Shaping a nanobody against an arrestin-like domain

A protein surface made of strands and a neighbouring loop poses an awkward chemical problem. Its charged, polar and nonpolar groups lie close together, so a binder must cover the greasy ones while compensating the polar ones for the water they lose. The target here, an arrestin-like N-terminal domain-containing protein from an Anaerolineae bacterium, presented such a surface.

Target sequence: MATEFDILIHGGYDDLGVKYFRPGETIQGNVTVIPDKDLNCRHLYIRLLWHTEGRGTRYLDKVEEMDVYQGNLQQGMPRTFDYAFTLPRDPWSHEGHYISVVWKIQAQIDLSWSKDPTGEKVFVLTPRVESGSNTFA

Starting nanobody (VHH): QVQLQESGGGLVQAGGSLRLSCAASGTSVSSLNIGWYRQAPGKQREWVAGILISGRLLYADFVKGRFTISRDNAKNTVFLQMNSLKPEDTAVYYCNRLPTGKGDEDGPWGKGTQVTVSS

Co-folded model of the target and the binder:
Amino acid sequence: MATEFDILIHGGYDDLGVKYFRPGETIQGNVTVIPDKDLNCRHLYIRLLWHTEGRGTRYLDKVEEMDVYQGNLQQGMPRTFDYAFTLPRDPWSHEGHYISVVWKIQAQIDLSWSKDPTGEKVFVLTPRVESGSNTFA
Amino acid sequence: QVQLQESGGGLVQAGGSLRLSCAASGTSVSSLNIGWYRQAPGKQREWVAGILISGRLLYADFVKGRFTISRDNAKNTVFLQMNSLKPEDTAVYYCNRLPTGKGDEDGPWGKGTQVTVSS
């Protein structure tokens, strides 16, 4: 059993369970953390990220970060944290022949002596919300 | 002004069933992460079950499939169906929003609804 994260993205255009946003919009929502054991959380980060997939070294850009909690998290007791980020102009989500760009909201619990539990939810950043949710160039 | 009102408690014999209600006012129940909690005399309040805005259902380990949480948006109410009740389930049951931000689990709490399970 592992610590679980329920990441809710509010707003945007929803197509088959995937959220789409235009550059400059605000992406907001909440993260609910369900600890699998008592945790002494040094930091709970919620981040706006994108990374590359494909050939070469994976590049990751931490666009924004919120540190939303320090303290104990009780086993089995859910706790919810709000977030809001303003989306940049670029890069756009795309699927390319050699490299793809993937946008996500990430939550991470920073622990002293254990692997940091992490959860993520992918969304799409594109100026063409209505034209093709899964078309990455 | 979001308010949550518990009801449905009572006296029942071991093995019996009860359904608790958490009626919301001031907002839609579908916009809240709602949890059920219980507190027996002399013990700390403990989390029992939850339902998230996403519809995700969560249960404490001690529930072991005996309780079911659900949401009825038309009635603006969250229910806790409790089956196969045991004397150790005797407690005052509370519903509340799940904790947000810096660990504020302390309120506001309602009056709760008493569940008493006789052996």

All structures were computer models, and effects on binding were predicted by scoring their interfaces, with nothing measured. A script chose each replacement and applied it to the current lead, the best design so far. Residues are numbered sequentially along each chain, not by an antibody scheme, and CDR1 to CDR3 are the nanobody's variable loops.

The first round tried R56N in CDR2, and the design ranked about the same as the start. A long, positive side chain became a short, neutral amide, but neither design could be placed reliably on the target, so there were no contacts to interpret. The starting design remained the current lead.

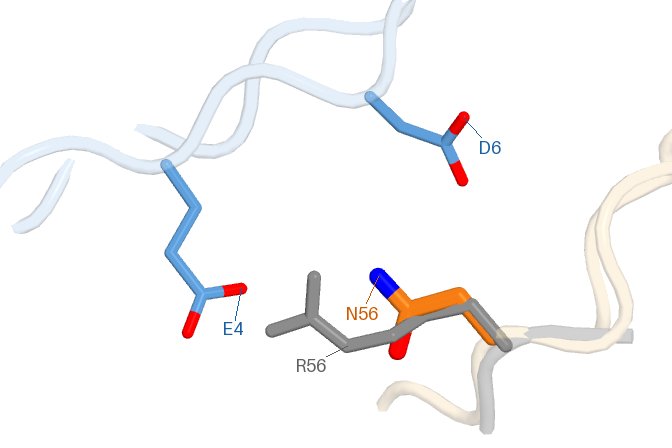
R56N near target Glu4 and Asp6, with the old side chain in gray, the new one in orange and target residues in blue. Throughout, dashed lines are the polar contacts of just the one model drawn; a bond that most other predictions lack is treated as absent in the text.

G103W, in CDR3, left predicted affinity essentially unchanged and was not kept. Tryptophan offers far more surface for burial than glycine, but the binding position was uncertain with either residue.

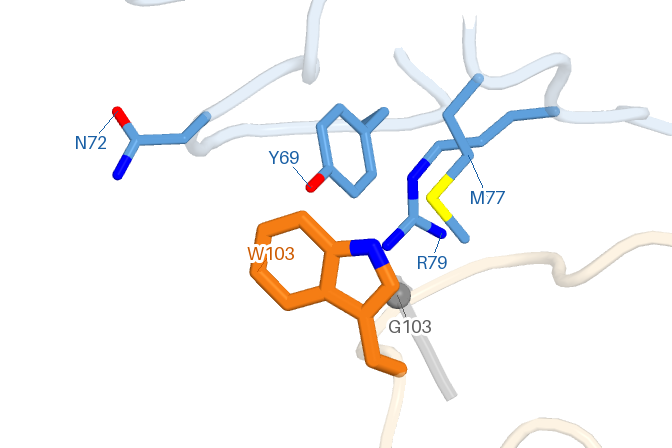
G103W with target Tyr69, Asn72, Met77 and Arg79.

With L52G in CDR2, the design ranked lower, so leucine stayed. Glycine removes a nonpolar side chain and loosens the backbone, but without a trustworthy model of either complex, contacts could not explain the decline.

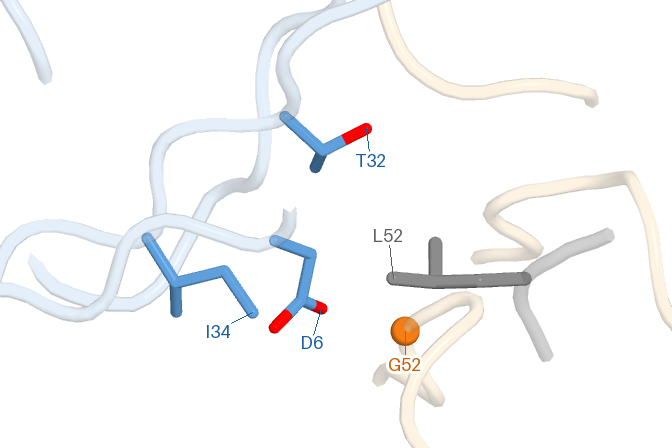
L52G with target Asp6, Thr32 and Ile34.

Round four made P99N in CDR3, and predicted affinity was far higher. The nanobody now took up a well-defined position, with its Asn99 hydrogen bonded to target Asp82. An amide is a good donor to a carboxylate, and removing proline also frees the backbone and restores its NH group. Either effect may have contributed. This design became the current lead.

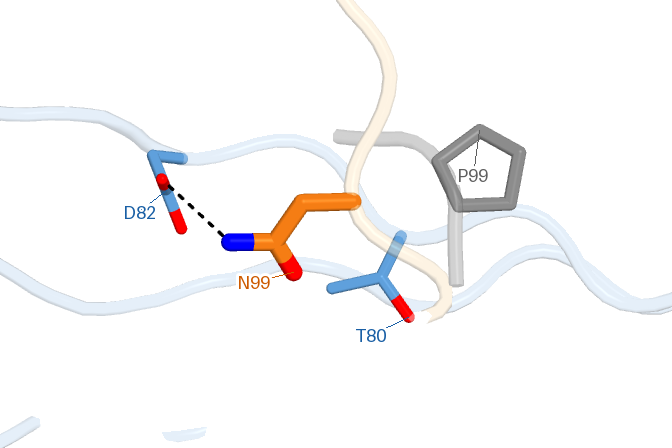
P99N with target Thr80 and Asp82, the old binder superimposed on the new pose.

At the same position, N99R was inferior by the score and was dropped. Arg99 formed a main-chain hydrogen bond with target Thr80, but gave up the bond to Asp82 and brought its positive charge close to target Arg79. Binder Leu98 also lost its main-chain bond to Thr80, and binder Thr100 its packing against Arg79. Charge repulsion and a shifted loop were plausible causes.

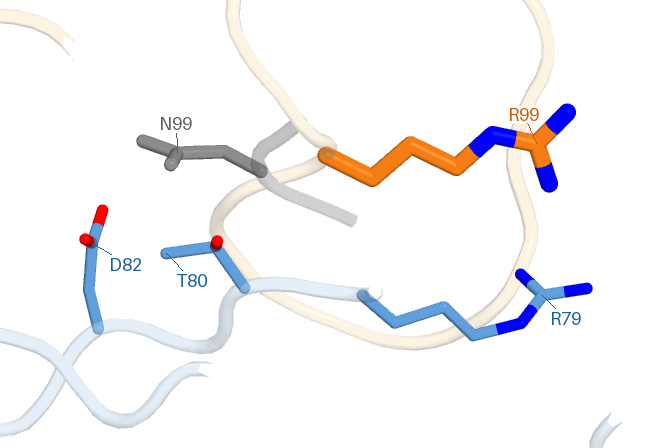
N99R with target Arg79, Thr80 and Asp82.

Next door in CDR3, L98E lowered predicted affinity. Leu98 had rested against target Pro78 and bonded backbone to backbone with target Thr80. Glu98 still made a hydrogen bond to Thr80 but no longer covered the proline, and a new contact between binder Leu52 and Pro78 did not make up the difference. A carboxylate probably suited that nonpolar ring poorly. The current lead stood.

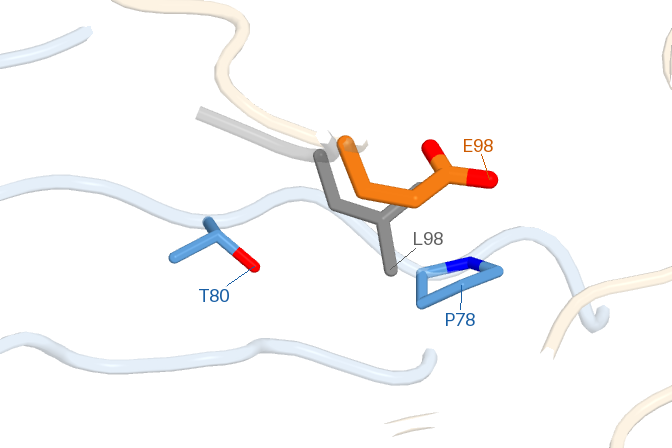
L98E with target Pro78 and Thr80.

Round seven repeated L52G, now alongside Asn99, and the design ranked far lower. In the current lead, Leu52 lay against target Thr32; with glycine, the nanobody no longer had a dependable placement. The leucine, which was retained, seemed to provide packing that helped seat CDR2.

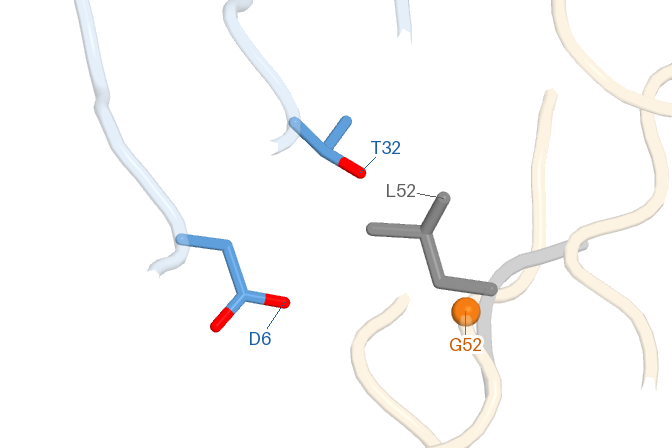
L52G with target Asp6 and Thr32.

R56S in CDR2 was far inferior by the score and was discarded. Arg56 had formed a salt bridge with target Glu4, and with serine the modelled arrangement became uncertain. Serine has neither the charge nor the reach for that bridge. Losing arginine had presumably cost nothing in round one because there was no settled interface to disrupt.

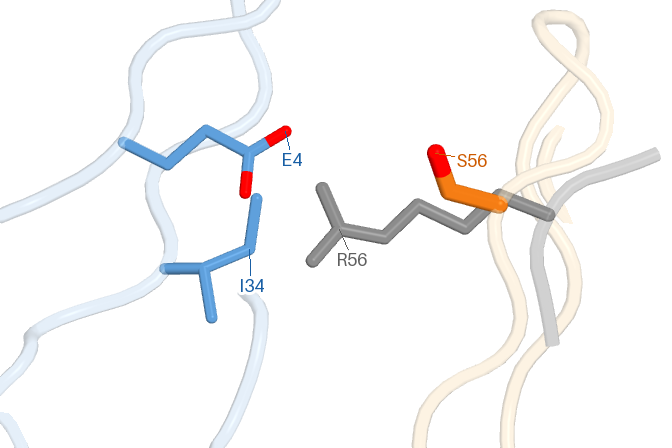
R56S with target Glu4 and Ile34.

The ranking hardly moved with L58F, also in CDR2. Phenylalanine touched target Ile34 and Pro78 just as leucine had, while binder Thr100 lost contact with target Arg79. This nonpolar patch appeared to accept either side chain without rewarding the larger one, and Leu58 stayed.

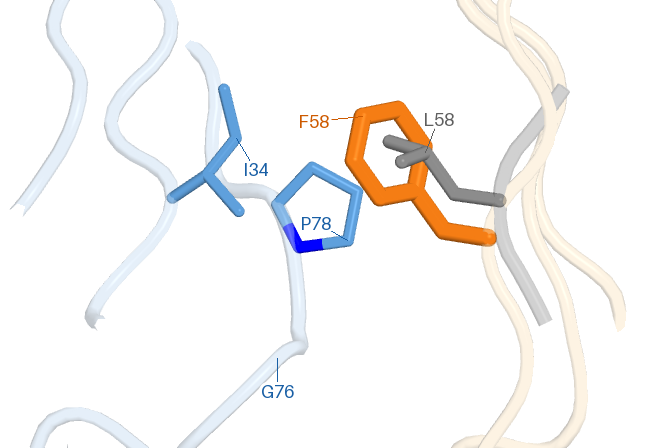
L58F with target Ile34, Gly76 and Pro78.

Round ten introduced L98T in CDR3, which ranked higher. Thr98 preserved both the packing against target Pro78 and the main-chain bond with target Thr80, and added a further hydrogen bond to Thr80. Threonine carries a methyl group and a hydroxyl, a combination that likely suited this boundary between nonpolar and polar surface. The gain came although binder Thr100 no longer touched target Arg79. The current lead now carried L98T and P99N.

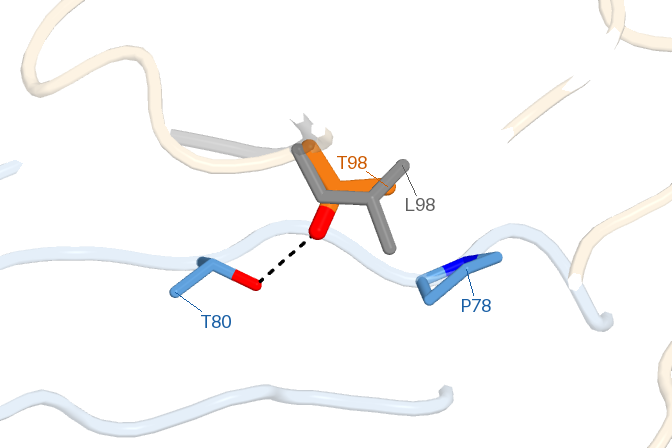
L98T with target Pro78 and Thr80.

T98Y followed, and predicted affinity was much lower. Where threonine had engaged target Pro78 and Thr80, tyrosine yielded no reliable complex. Both have a hydroxyl, but tyrosine holds it at the end of a large ring, probably too bulky for a place where the two backbones meet. Thr98 was kept.

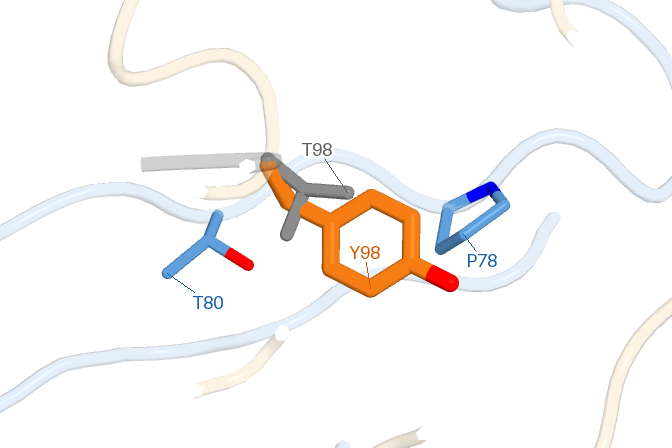
T98Y with target Pro78 and Thr80.

Further along CDR3, K102P proved far superior by the score. Lys102 had made no consistent contact with the target, whereas Pro102 sat against target Met77. Proline's ring offers a nonpolar partner for methionine, and its restricted backbone may also have lowered the cost of ordering the loop. K102P joined L98T and P99N in the current lead.

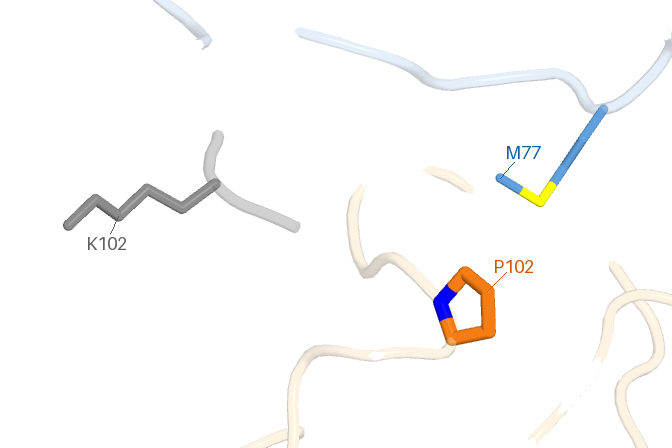
K102P with target Met77, the old binder superimposed on the new pose.

Round thirteen tried N99K in CDR3, which ranked far lower and was set aside. Asn99 had packed against target Thr80 and hydrogen bonded to Asp82. Lys99 made a salt bridge with Asp82 but lost the packing. A salt bridge need not outperform a neutral hydrogen bond, since charges are costly to strip of water and long side chains costly to immobilize. Together with N99R, this suggested that the position suited a compact amide better than a long cation.

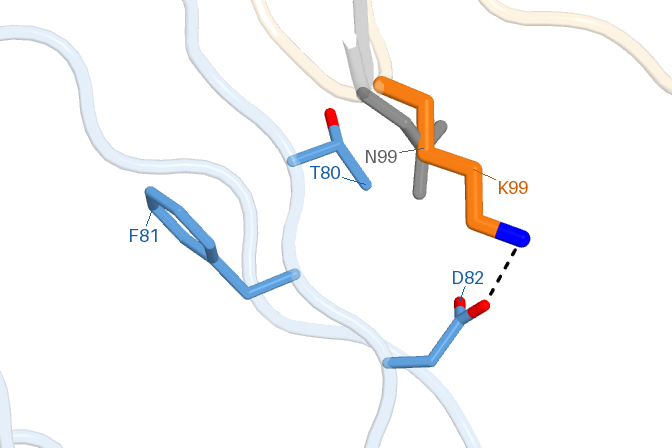
N99K with target Thr80, Phe81 and Asp82.

Predicted affinity was about the same after I53Y in CDR2. Ile53 had touched target Leu8; Tyr53 kept that contact and added both packing and a hydrogen bond with target Asp6. The extra contacts brought no clear benefit, perhaps because they only repaid the displacement of water from the aspartate. Ile53 remained.

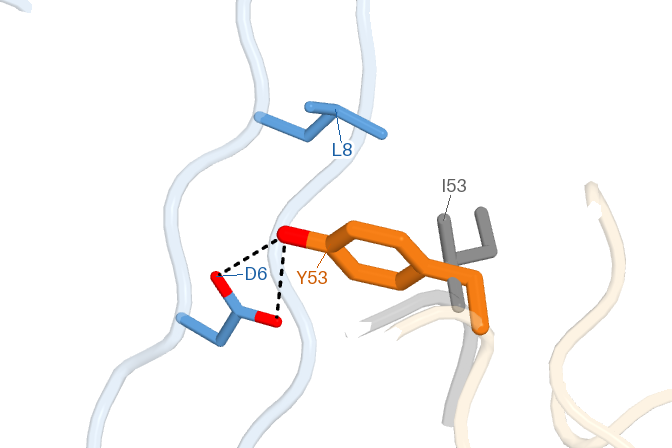
I53Y with target Asp6 and Leu8.

With R56Y in CDR2, the design was far inferior by the score, and the current lead held. The salt bridge to target Glu4 was gone, and the nanobody could not be positioned with confidence. A large neutral residue had now fared as badly as small serine, pointing to charge as the likely requirement.

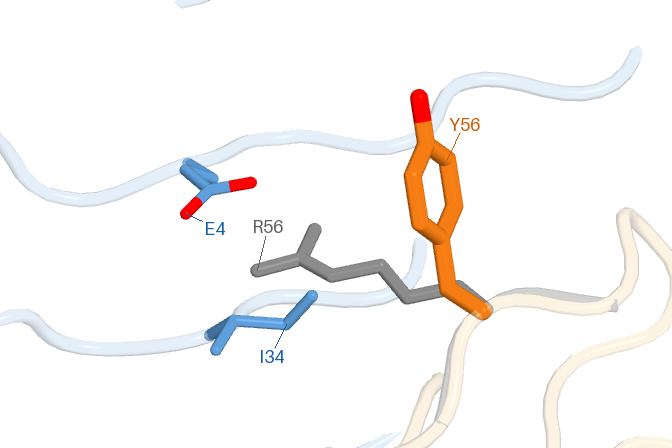
R56Y with target Glu4 and Ile34, the variant superimposed on the earlier design's pose.

R56K ranked level with the current lead. Lys56 maintained the salt bridge to target Glu4 and also leaned against target Ile34. This supported the inference that the position needed a positive charge on a long side chain, which either residue could supply. With no clear gain, arginine stayed.

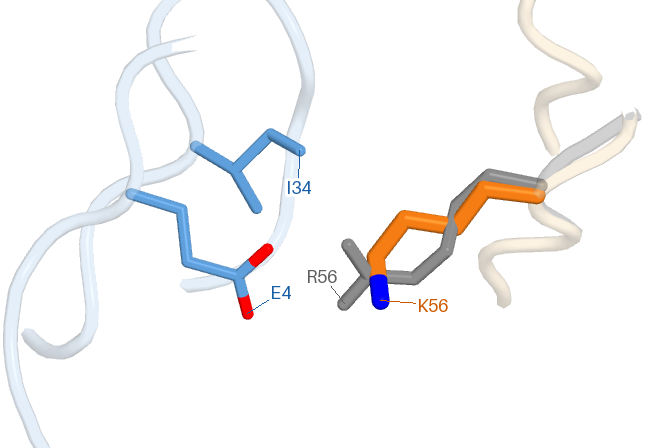
R56K with target Glu4 and Ile34.

Round seventeen made L52I in CDR2, and predicted affinity was far lower. Leu52 had contacted target Thr32 and Pro78, but Ile52 reached only Pro78. Elsewhere, binder Ile53 parted from target Leu8, and binder Pro102 from target Met77. Binder Thr100 gained packing with target Tyr69 and hydrogen bonds with target Arg79 and Thr80, which did not compensate. Isoleucine branches closer to the backbone than leucine, and that difference in shape apparently shifted contacts across the interface. The replacement was not kept.

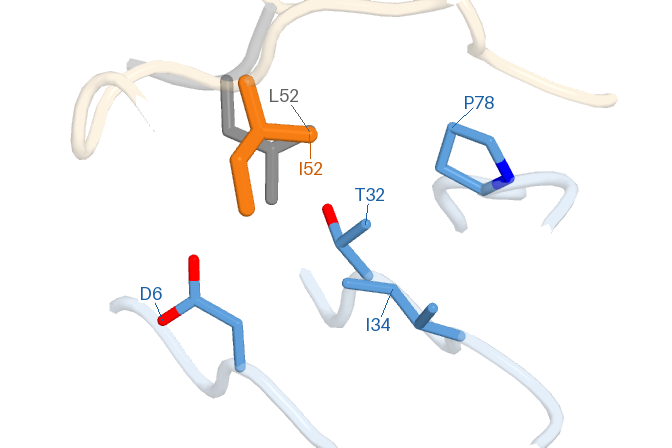
L52I with target Asp6, Thr32, Ile34 and Pro78.

The best design overall was the one from round twelve, carrying L98T, P99N and K102P. It ranked far higher than the start and had a confidently modelled interface.

Final sequence: QVQLQESGGGLVQAGGSLRLSCAASGTSVSSLNIGWYRQAPGKQREWVAGILISGRLLYADFVKGRFTISRDNAKNTVFLQMNSLKPEDTAVYYCNRTNTGPGDEDGPWGKGTQVTVSS

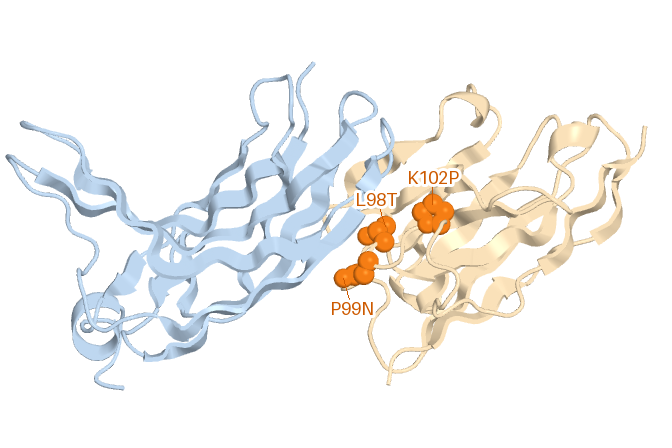
The whole final complex, with the target in pale blue, the binder in pale orange and side chains that differ from the start as orange spheres.

For this target, the predictions favored compact polar residues against the strand bearing Thr80 and Asp82. Binder Thr98 paired with the backbone there while covering target Pro78, and binder Asn99 hydrogen bonded to Asp82. Binder Asn33 in CDR1 added hydrogen bonds to target Thr32 and Thr80, although it was never varied.

Around those bonds, the predictions favored well-fitted nonpolar side chains: binder Leu52 on target Thr32 and Pro78, binder Pro102 on target Met77, and leucine or phenylalanine at binder position 58 on target Ile34 and Pro78. The nanobody's framework Trp47, also untested, covered target Gly76, Met77 and Pro78. Binder position 53 accepted isoleucine or tyrosine over target Leu8, while position 56 called for arginine or lysine opposite target Glu4.

The binder choices to avoid, by these predictions, were a neutral residue at 56, glycine or isoleucine at 52, an acid or a bulky ring at 98, and proline or a long positive side chain at 99.